Client: My target is a bacterial acyl carrier protein: MKTEIRYGINAIRELLRATGRTPGDIFTEGFDPRDVDFGLSIIWAGLLWQNRDLTVEEVGDFCDEEDGRYVALIGEATEKLISAFRRSFGLKDDEESEGKN

My starting design is an 83-residue minibinder: QIRIRRKRFNVIDRYRIDVQAAKEGNVSDAYVEVTDLETGESVIFDLRYVNGSAVGIDASKEGAPEAYLILFMNMKEIHRVAQ

Co-folded model of the target and the binder:
């Protein structure tokens, strides 16, 4: 299984469908990685761009193949998810950016 | 009128979180330092809130997945300090 995690808008959409949580909800509330239902959903959404037919169960089985794989993947997933939601106004003050670029 | 808040706490005996938040009107910033006490390395996050809603986050470095996880595990407490 390819393990490069990436969050495009379709991945975020699928995560919303699977969990009911928006990006803003995730950033505001955080999550506990011991909640493997949510944690596997995050990892799964990040792997969909390389395999559209991937299931959450397959991700869970993949994590079970090696001790520590789940923690490594959920860590990478949270970092990549943050990158997808980066704080960027194009402005340092609300008015300075011509962030319309 | 700027209001400053600070909080420090440990997570799983290995990580320390230091939060300093400043609020002015409807905007606040939370400056969060996650320190790995075994290595001494830190990652600093800057979270911005408008009207109580998180609108962005920046980090001082990438490639530190455990620090990001520790941040997300504690987002509710960080949010509370930032309000």

How does it sit on the target?

Consultant: The predictions give it no dependable placement, so I cannot name any contacts yet. Every structure and binding effect we discuss is computed; none of these binders has been made or tested.

Client: A54E+L69I changes the binder's Ala54 in strand 5 and Leu69 in its helix. Should it bind worse than the start?

Consultant: Yes, it is predicted to bind worse. It adds a charge and moves a side-chain branch, but with neither design settled on the target, I cannot say which matters.

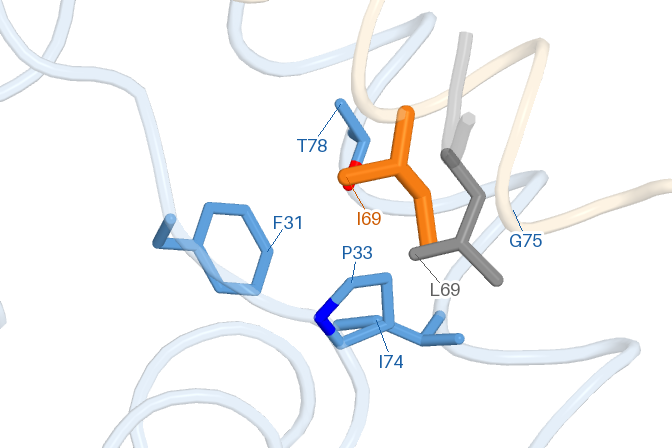
L69I near target Phe31, Pro33 and Ile74, with the old side chain gray, the new one orange and target residues blue. Dashes in these pictures mark polar contacts in a single prediction; the text goes by what most predictions agree on, which may be fewer bonds.

Client: Does R48N+P65M, at the binder's Arg48 in strand 4 and Pro65 in the helix, weaken or strengthen the association?

Consultant: It weakens it in the prediction. A positive charge and a rigid ring are gone, but the placement stays uncertain, leaving no contacts to explain the drop.

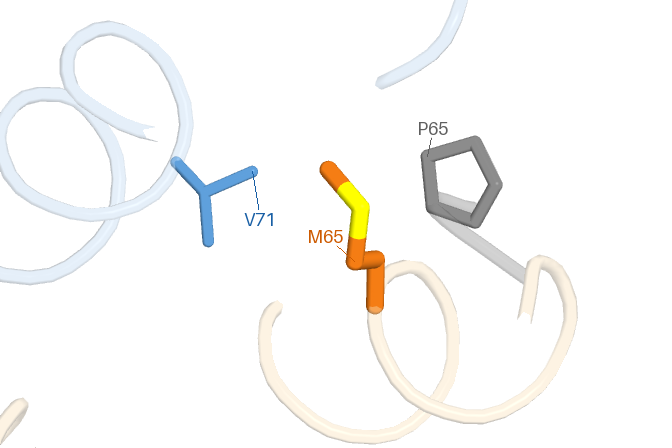
P65M near target Val71, with the old binder overlaid on the new pose.

Client: Briefly, what does M75L, at the binder's helical Met75, do to binding?

Consultant: It is expected to impair it. Leucine is similarly hydrophobic, though branched and less flexible. Without a reliable pose, the cause is unclear.

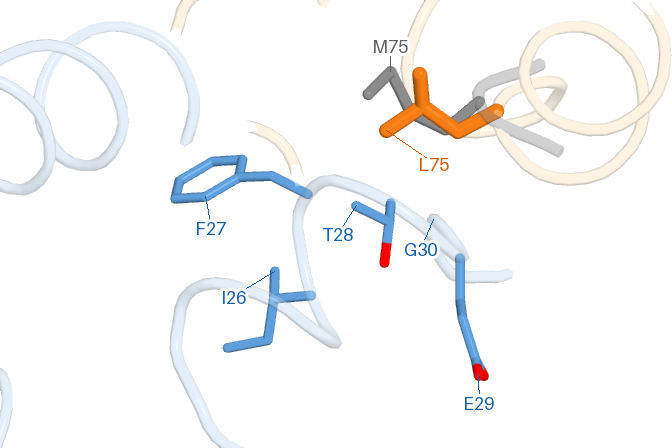
M75L beside target Phe27, Glu29 and Gly30.

Client: I57V+Y68F trims the binder's Ile57 in strand 5 and removes the hydroxyl from Tyr68 in the helix. How well does that bind?

Consultant: Probably less well than the start, by prediction. It still finds no definite position, so I cannot blame either mutation.

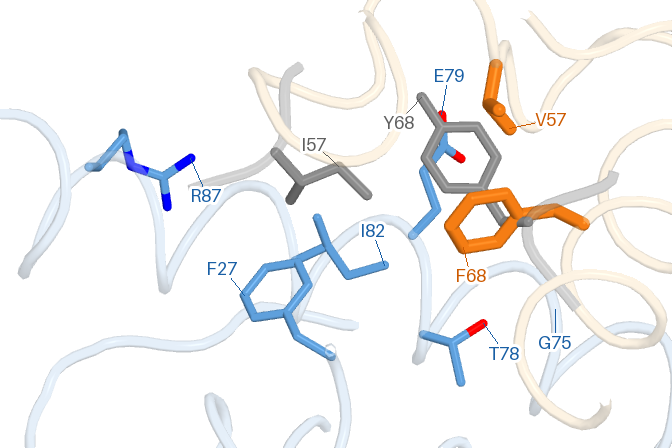
I57V+Y68F with target Phe27, Thr78, Glu79 and Ile82.

Client: How does G56E, which gives the binder's Gly56 in strand 5 an acidic side chain, fare against the start?

Consultant: It is predicted to fare better and becomes the current lead. A credible pose appears, with Glu56 just grazing target Phe85. So faint a contact hardly explains the gain; replacing a flexible glycine may steady the strand.

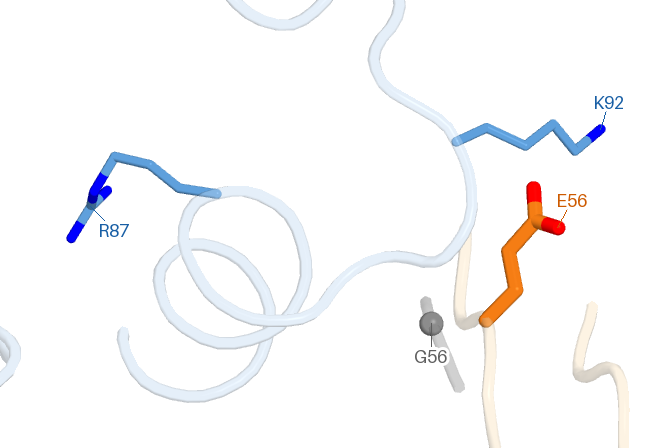
G56E with target Arg87 and Lys92.

Client: Now S53R+F72V. The binder's Ser53, in strand 5, brushes target Thr28. Its helical Phe72 rests on target Phe27, Phe31, Thr78 and Ile82, with a backbone hydrogen bond to Phe31. Should this variant bind worse than the current lead?

Consultant: No, it is predicted to bind far better, so both mutations carry forward. Arg53 forms a salt bridge with target Asp25, and Val72 keeps the old contacts except Ile82. The binder's Ile57 gains target Phe85, while its Leu69 shifts from target Phe31 to Thr78. Charge pairing and a closer fit around the smaller valine could both contribute.

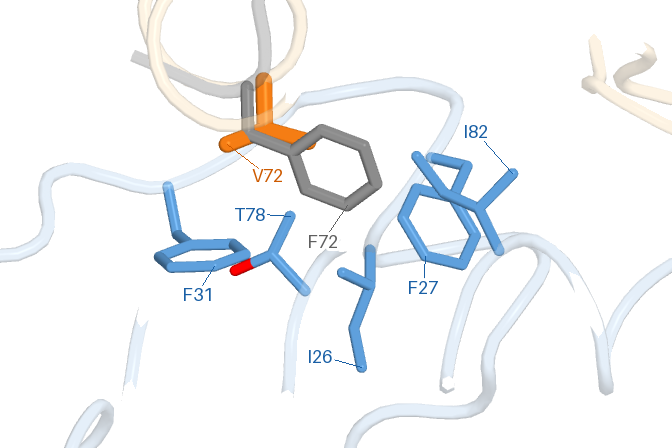
F72V among target Phe27, Phe31, Thr78 and Ile82.

Client: The binder's His79, in the helix, lies against target Thr28. Does H79K weaken or strengthen the association?

Consultant: It greatly weakens the modelled association, and the pose becomes unreliable. A long, charged lysine may suit this spot poorly, but that one contact does not explain so large a loss.

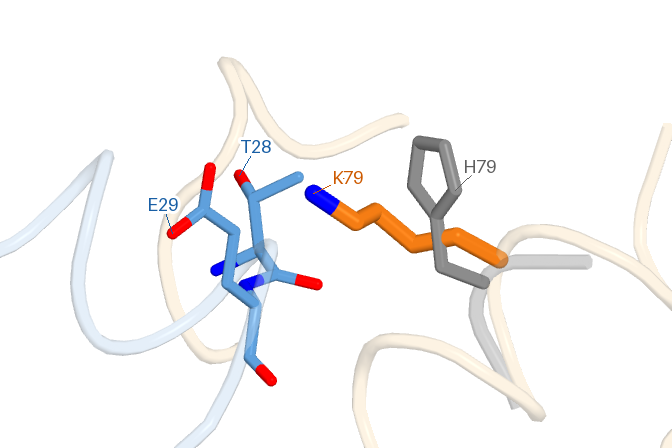
H79K overlaid on the earlier pose, near target Thr28 and Glu29.

Client: The binder's Ile57 sits on target Phe27, Ile82 and Phe85, and its Val72 on target Phe27, Phe31 and Thr78. What does I57D+V72L do to binding?

Consultant: It severely impairs predicted binding, leaving no trustworthy pose. Burying aspartate against hydrophobic side chains is probably costly, though the larger leucine could also interfere.

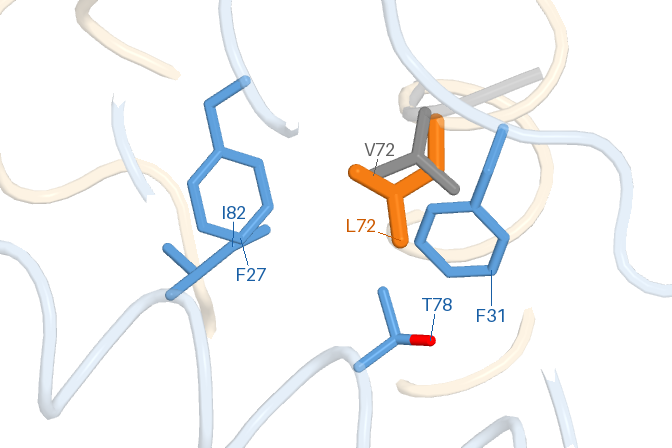
V72L overlaid on the earlier pose, among target Phe27, Phe31 and Thr78.

Client: V72E+M75K changes that same valine and the binder's Met75, which touches target Phe27 and Gly30. How well does it bind?

Consultant: Much less well than the current lead, the prediction says, with no clear placement. Both mutations bring charges to the patch around target Phe27, where they would probably shed water without adequate compensation.

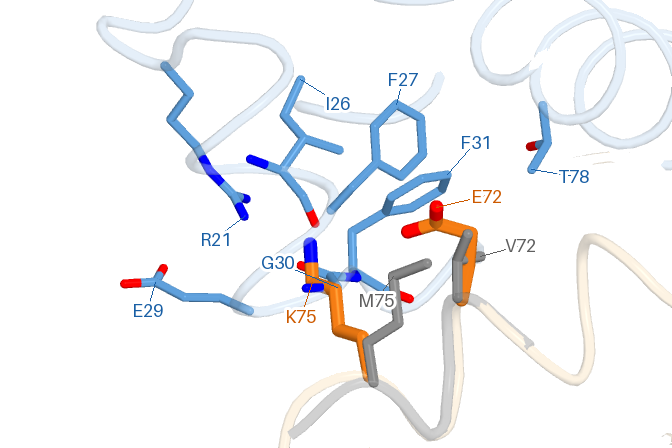
V72E+M75K overlaid on the earlier pose, with target Phe27, Gly30 and Phe31.

Client: The binder's Ala54 lies on target Phe27 and Thr28, its backbone hydrogen-bonded to Thr28. Its helical Met73 meets target Pro33. How does A54V+M73F fare?

Consultant: Far worse in the prediction, and the pose is no longer dependable. Both side chains get bulkier, so crowding is plausible, but this pair alone cannot show where.

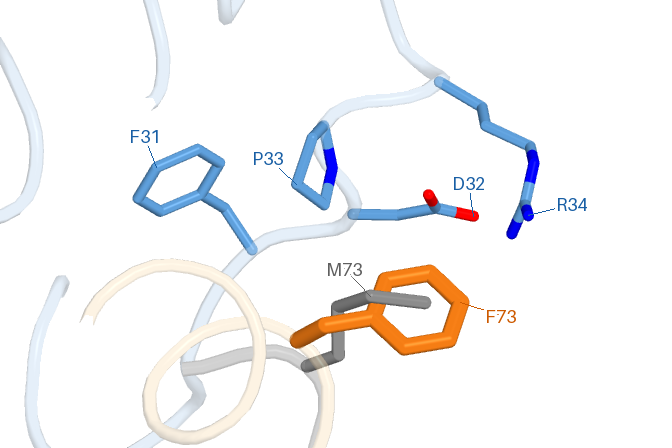
M73F beside target Phe31, Asp32 and Pro33.

Client: A54Q+D58Y changes that alanine and the binder's Asp58, in strand 5, which lies against target Arg86 in a salt bridge. Should it bind worse than the current lead?

Consultant: Yes, it is expected to bind much worse, without a settled pose. Tyrosine cannot keep the charge pair, and glutamine puts a long polar group beside target Phe27. Either could be responsible.

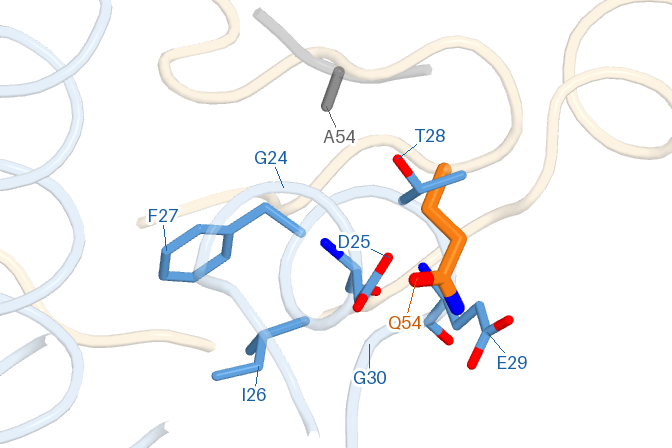
A54Q overlaid on the earlier pose, near target Phe27 and Thr28.

Client: Does V72M alone, at the binder position touching target Phe27, Phe31 and Thr78, weaken or strengthen the association?

Consultant: It weakens it, as modelled. Met72 keeps those contacts and reaches target Ile82, as phenylalanine did. However, the binder's Leu69 slips from target Thr78 back to Phe31, its Ile57 loses target Phe85, and its Met75 loses target Phe27. I infer that a larger residue here disturbs its neighbours' packing.

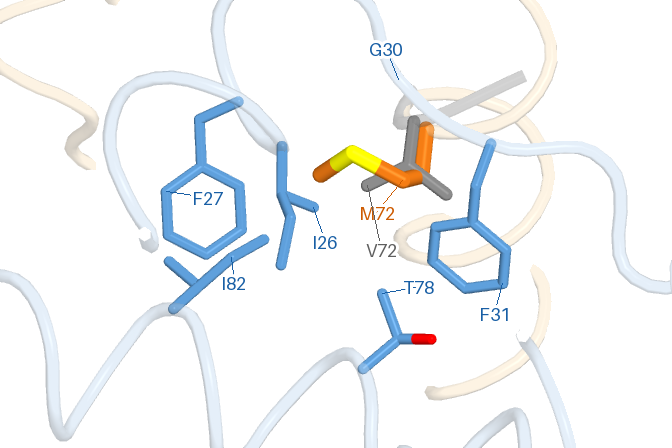
V72M among target Phe27, Phe31, Thr78 and Ile82.

Client: The binder's Gly52, in a loop, skims target Thr28, and its Ala54 contacts target Phe27 and Thr28. What does G52L+A54S do to binding?

Consultant: It sharply impairs it in the prediction, and no convincing pose remains. The loop may need glycine's flexibility, or serine's hydroxyl may sit badly against the aromatic ring.

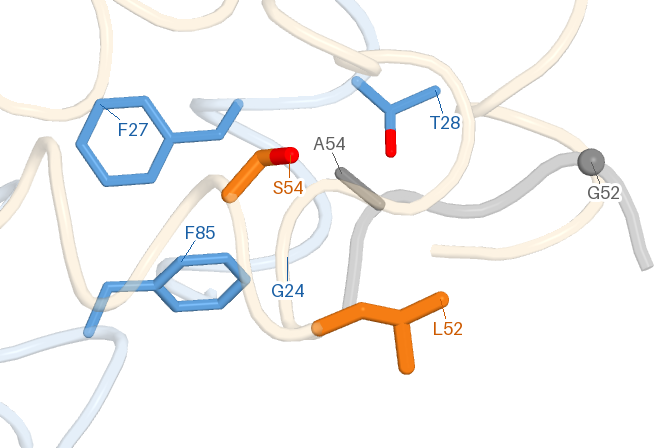
G52L+A54S overlaid on the earlier pose, with target Gly24, Phe27, Thr28 and Phe85.

Client: A54V+Y68A changes that alanine again, along with the binder's Tyr68, which leans on target Glu79 and Ile82. How well does it bind?

Consultant: Probably better than before, by prediction, and it becomes the current lead. Val54 keeps alanine's contacts and adds target Phe85, while Ala68 lies on target Thr78 and Glu79. The binder's Leu69, Lys76 and His79 lose their packing on target Thr78, Glu29 and Thr28, respectively. Valine may fill a hydrophobic gap while alanine relieves crowding, though I cannot divide the credit. This also makes Phe73 the likelier problem in A54V+M73F.

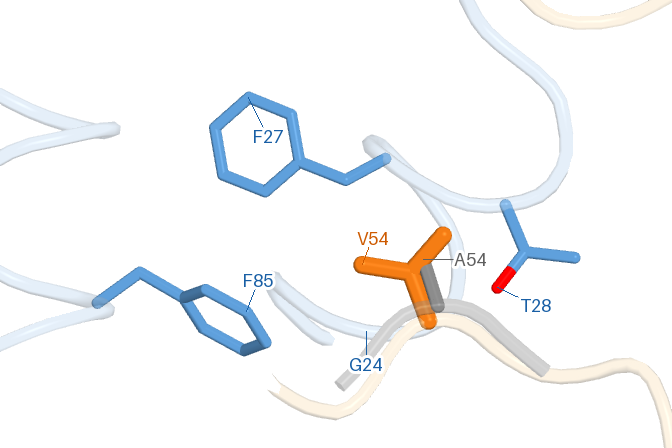
A54V with target Gly24, Phe27, Thr28 and Phe85.

Client: The binder's Glu56 only grazes target Phe85, and its Ala68 touches target Thr78 and Glu79. How does E56Y+A68L fare against the current lead?

Consultant: It is predicted to fare worse. Tyr56 reaches target Leu91 and Lys92, and Leu68 adds target Ile82, but the binder's Val72 loses target Thr78. The extra bulk may gain contacts at the edge while loosening the centre.

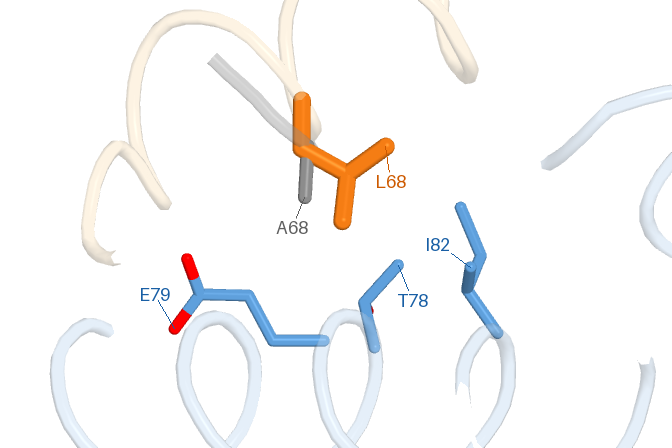
A68L beside target Thr78, Glu79 and Ile82.

Client: Consider I57V+P65A. The binder's Ile57 covers target Phe27, Ile82 and Phe85, and its Pro65 sits on target Gly75. Should it bind worse than the current lead?

Consultant: Yes, the prediction is worse. Both positions keep their partners, Ala65 adds a backbone hydrogen bond to target Glu79, and the binder's Phe45 now packs against target Ile82. Those contacts do not explain the decline. Valine may fill its space less fully, or proline's rigidity may be missed.

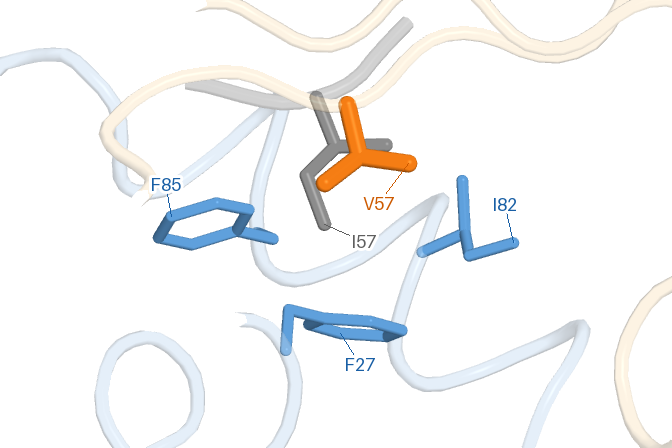
I57V against target Phe27, Ile82 and Phe85.

Client: The binder's Phe45, in strand 4, has only a glancing contact with target Ile82, and its Met73 rests on target Pro33. Does F45I+M73I weaken or strengthen the association?

Consultant: It weakens the predicted association greatly, and the placement turns uncertain. Phe45 might support the binder's own fold, or target Pro33 may be best met by a flexible, unbranched chain. The latter would also fit the variant carrying Phe73.

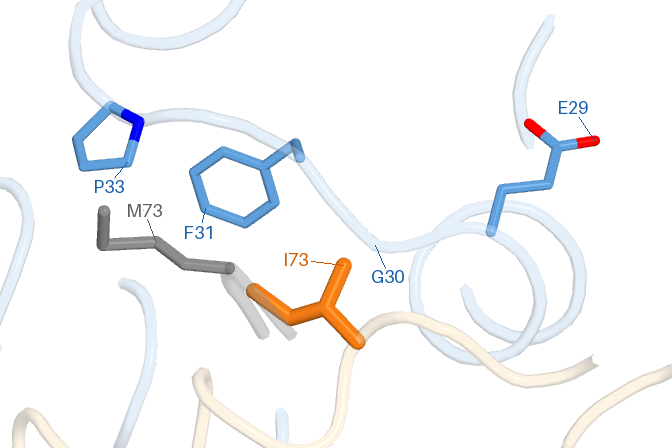
M73I overlaid on the earlier pose, near target Phe31 and Pro33.

Client: The binder's Ala68 contacts target Thr78 and Glu79, and its helical Lys76 scarcely reaches target Glu29. What does A68N+K76Y do to binding?

Consultant: It is expected to impair it badly. Asn68 adds target Ile82, and Tyr76 still only brushes target Glu29, so the contacts say little about why. A polar amide beside isoleucine, asparagine's poor helix-forming tendency, or losing a positive charge near glutamate could each contribute.

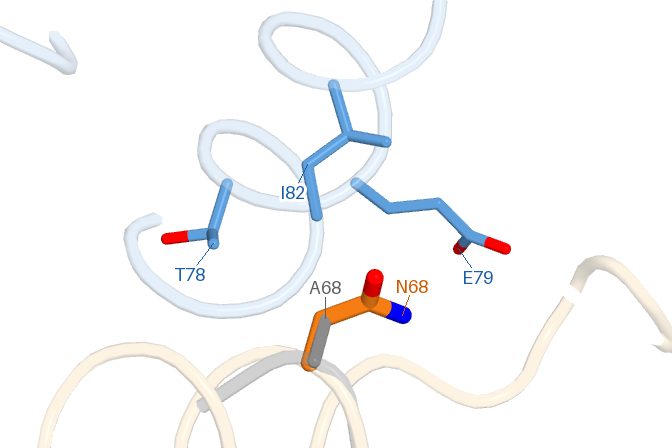
A68N beside target Thr78, Glu79 and Ile82.

Client: Which design comes out best overall?

Consultant: The one carrying S53R+A54V+G56E+Y68A+F72V, which has a confidently modelled interface and is predicted to bind far better than the start: QIRIRRKRFNVIDRYRIDVQAAKEGNVSDAYVEVTDLETGESVIFDLRYVNGRVVEIDASKEGAPEAALILVMNMKEIHRVAQ

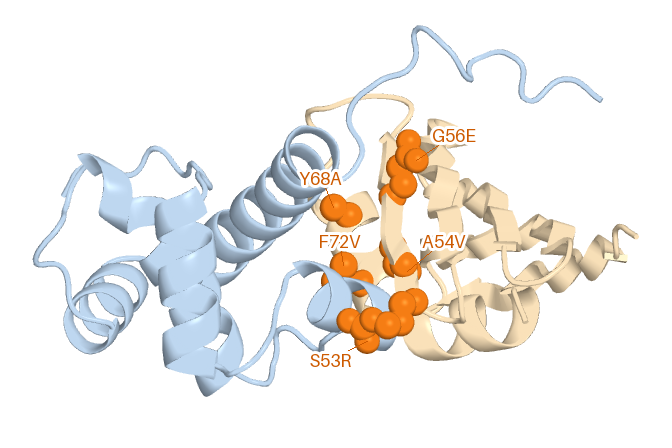
The final complex, with the target pale blue, the binder pale orange and side chains that differ from the start as orange spheres.

Client: So what does this target want from a binder?

Consultant: The predictions favor compact hydrophobic side chains on the surface formed by target Phe27, Phe31, Thr78, Ile82 and Phe85. The binder's Val54 and Ile57 cover it from strand 5, and Val72 from the helix, with a small Ala68 alongside. The binder's Leu69 and Met73 meet target Pro33, its Pro65 meets target Gly75, and its Met75 meets target Gly30.

Around that centre, they favor complementary charges: binder Arg53 with target Asp25, and binder Asp58 with target Arg86. Backbone hydrogen bonds link binder Val54 to target Thr28, binder Val72 to target Phe31, and binder Gly63 and Ala64 to target Glu79. Glutamate is preferred to glycine at binder position 56, perhaps for strand stability.

They disfavor methionine at binder position 72 and lysine at 79. With less certainty, since those mutations come in pairs, they argue against polar or charged residues at 54, 57, 72 and 75, extra bulk at 68, and replacing Met73. Reaching more target residues does not by itself improve predicted binding; a side chain also has to leave its neighbours well seated.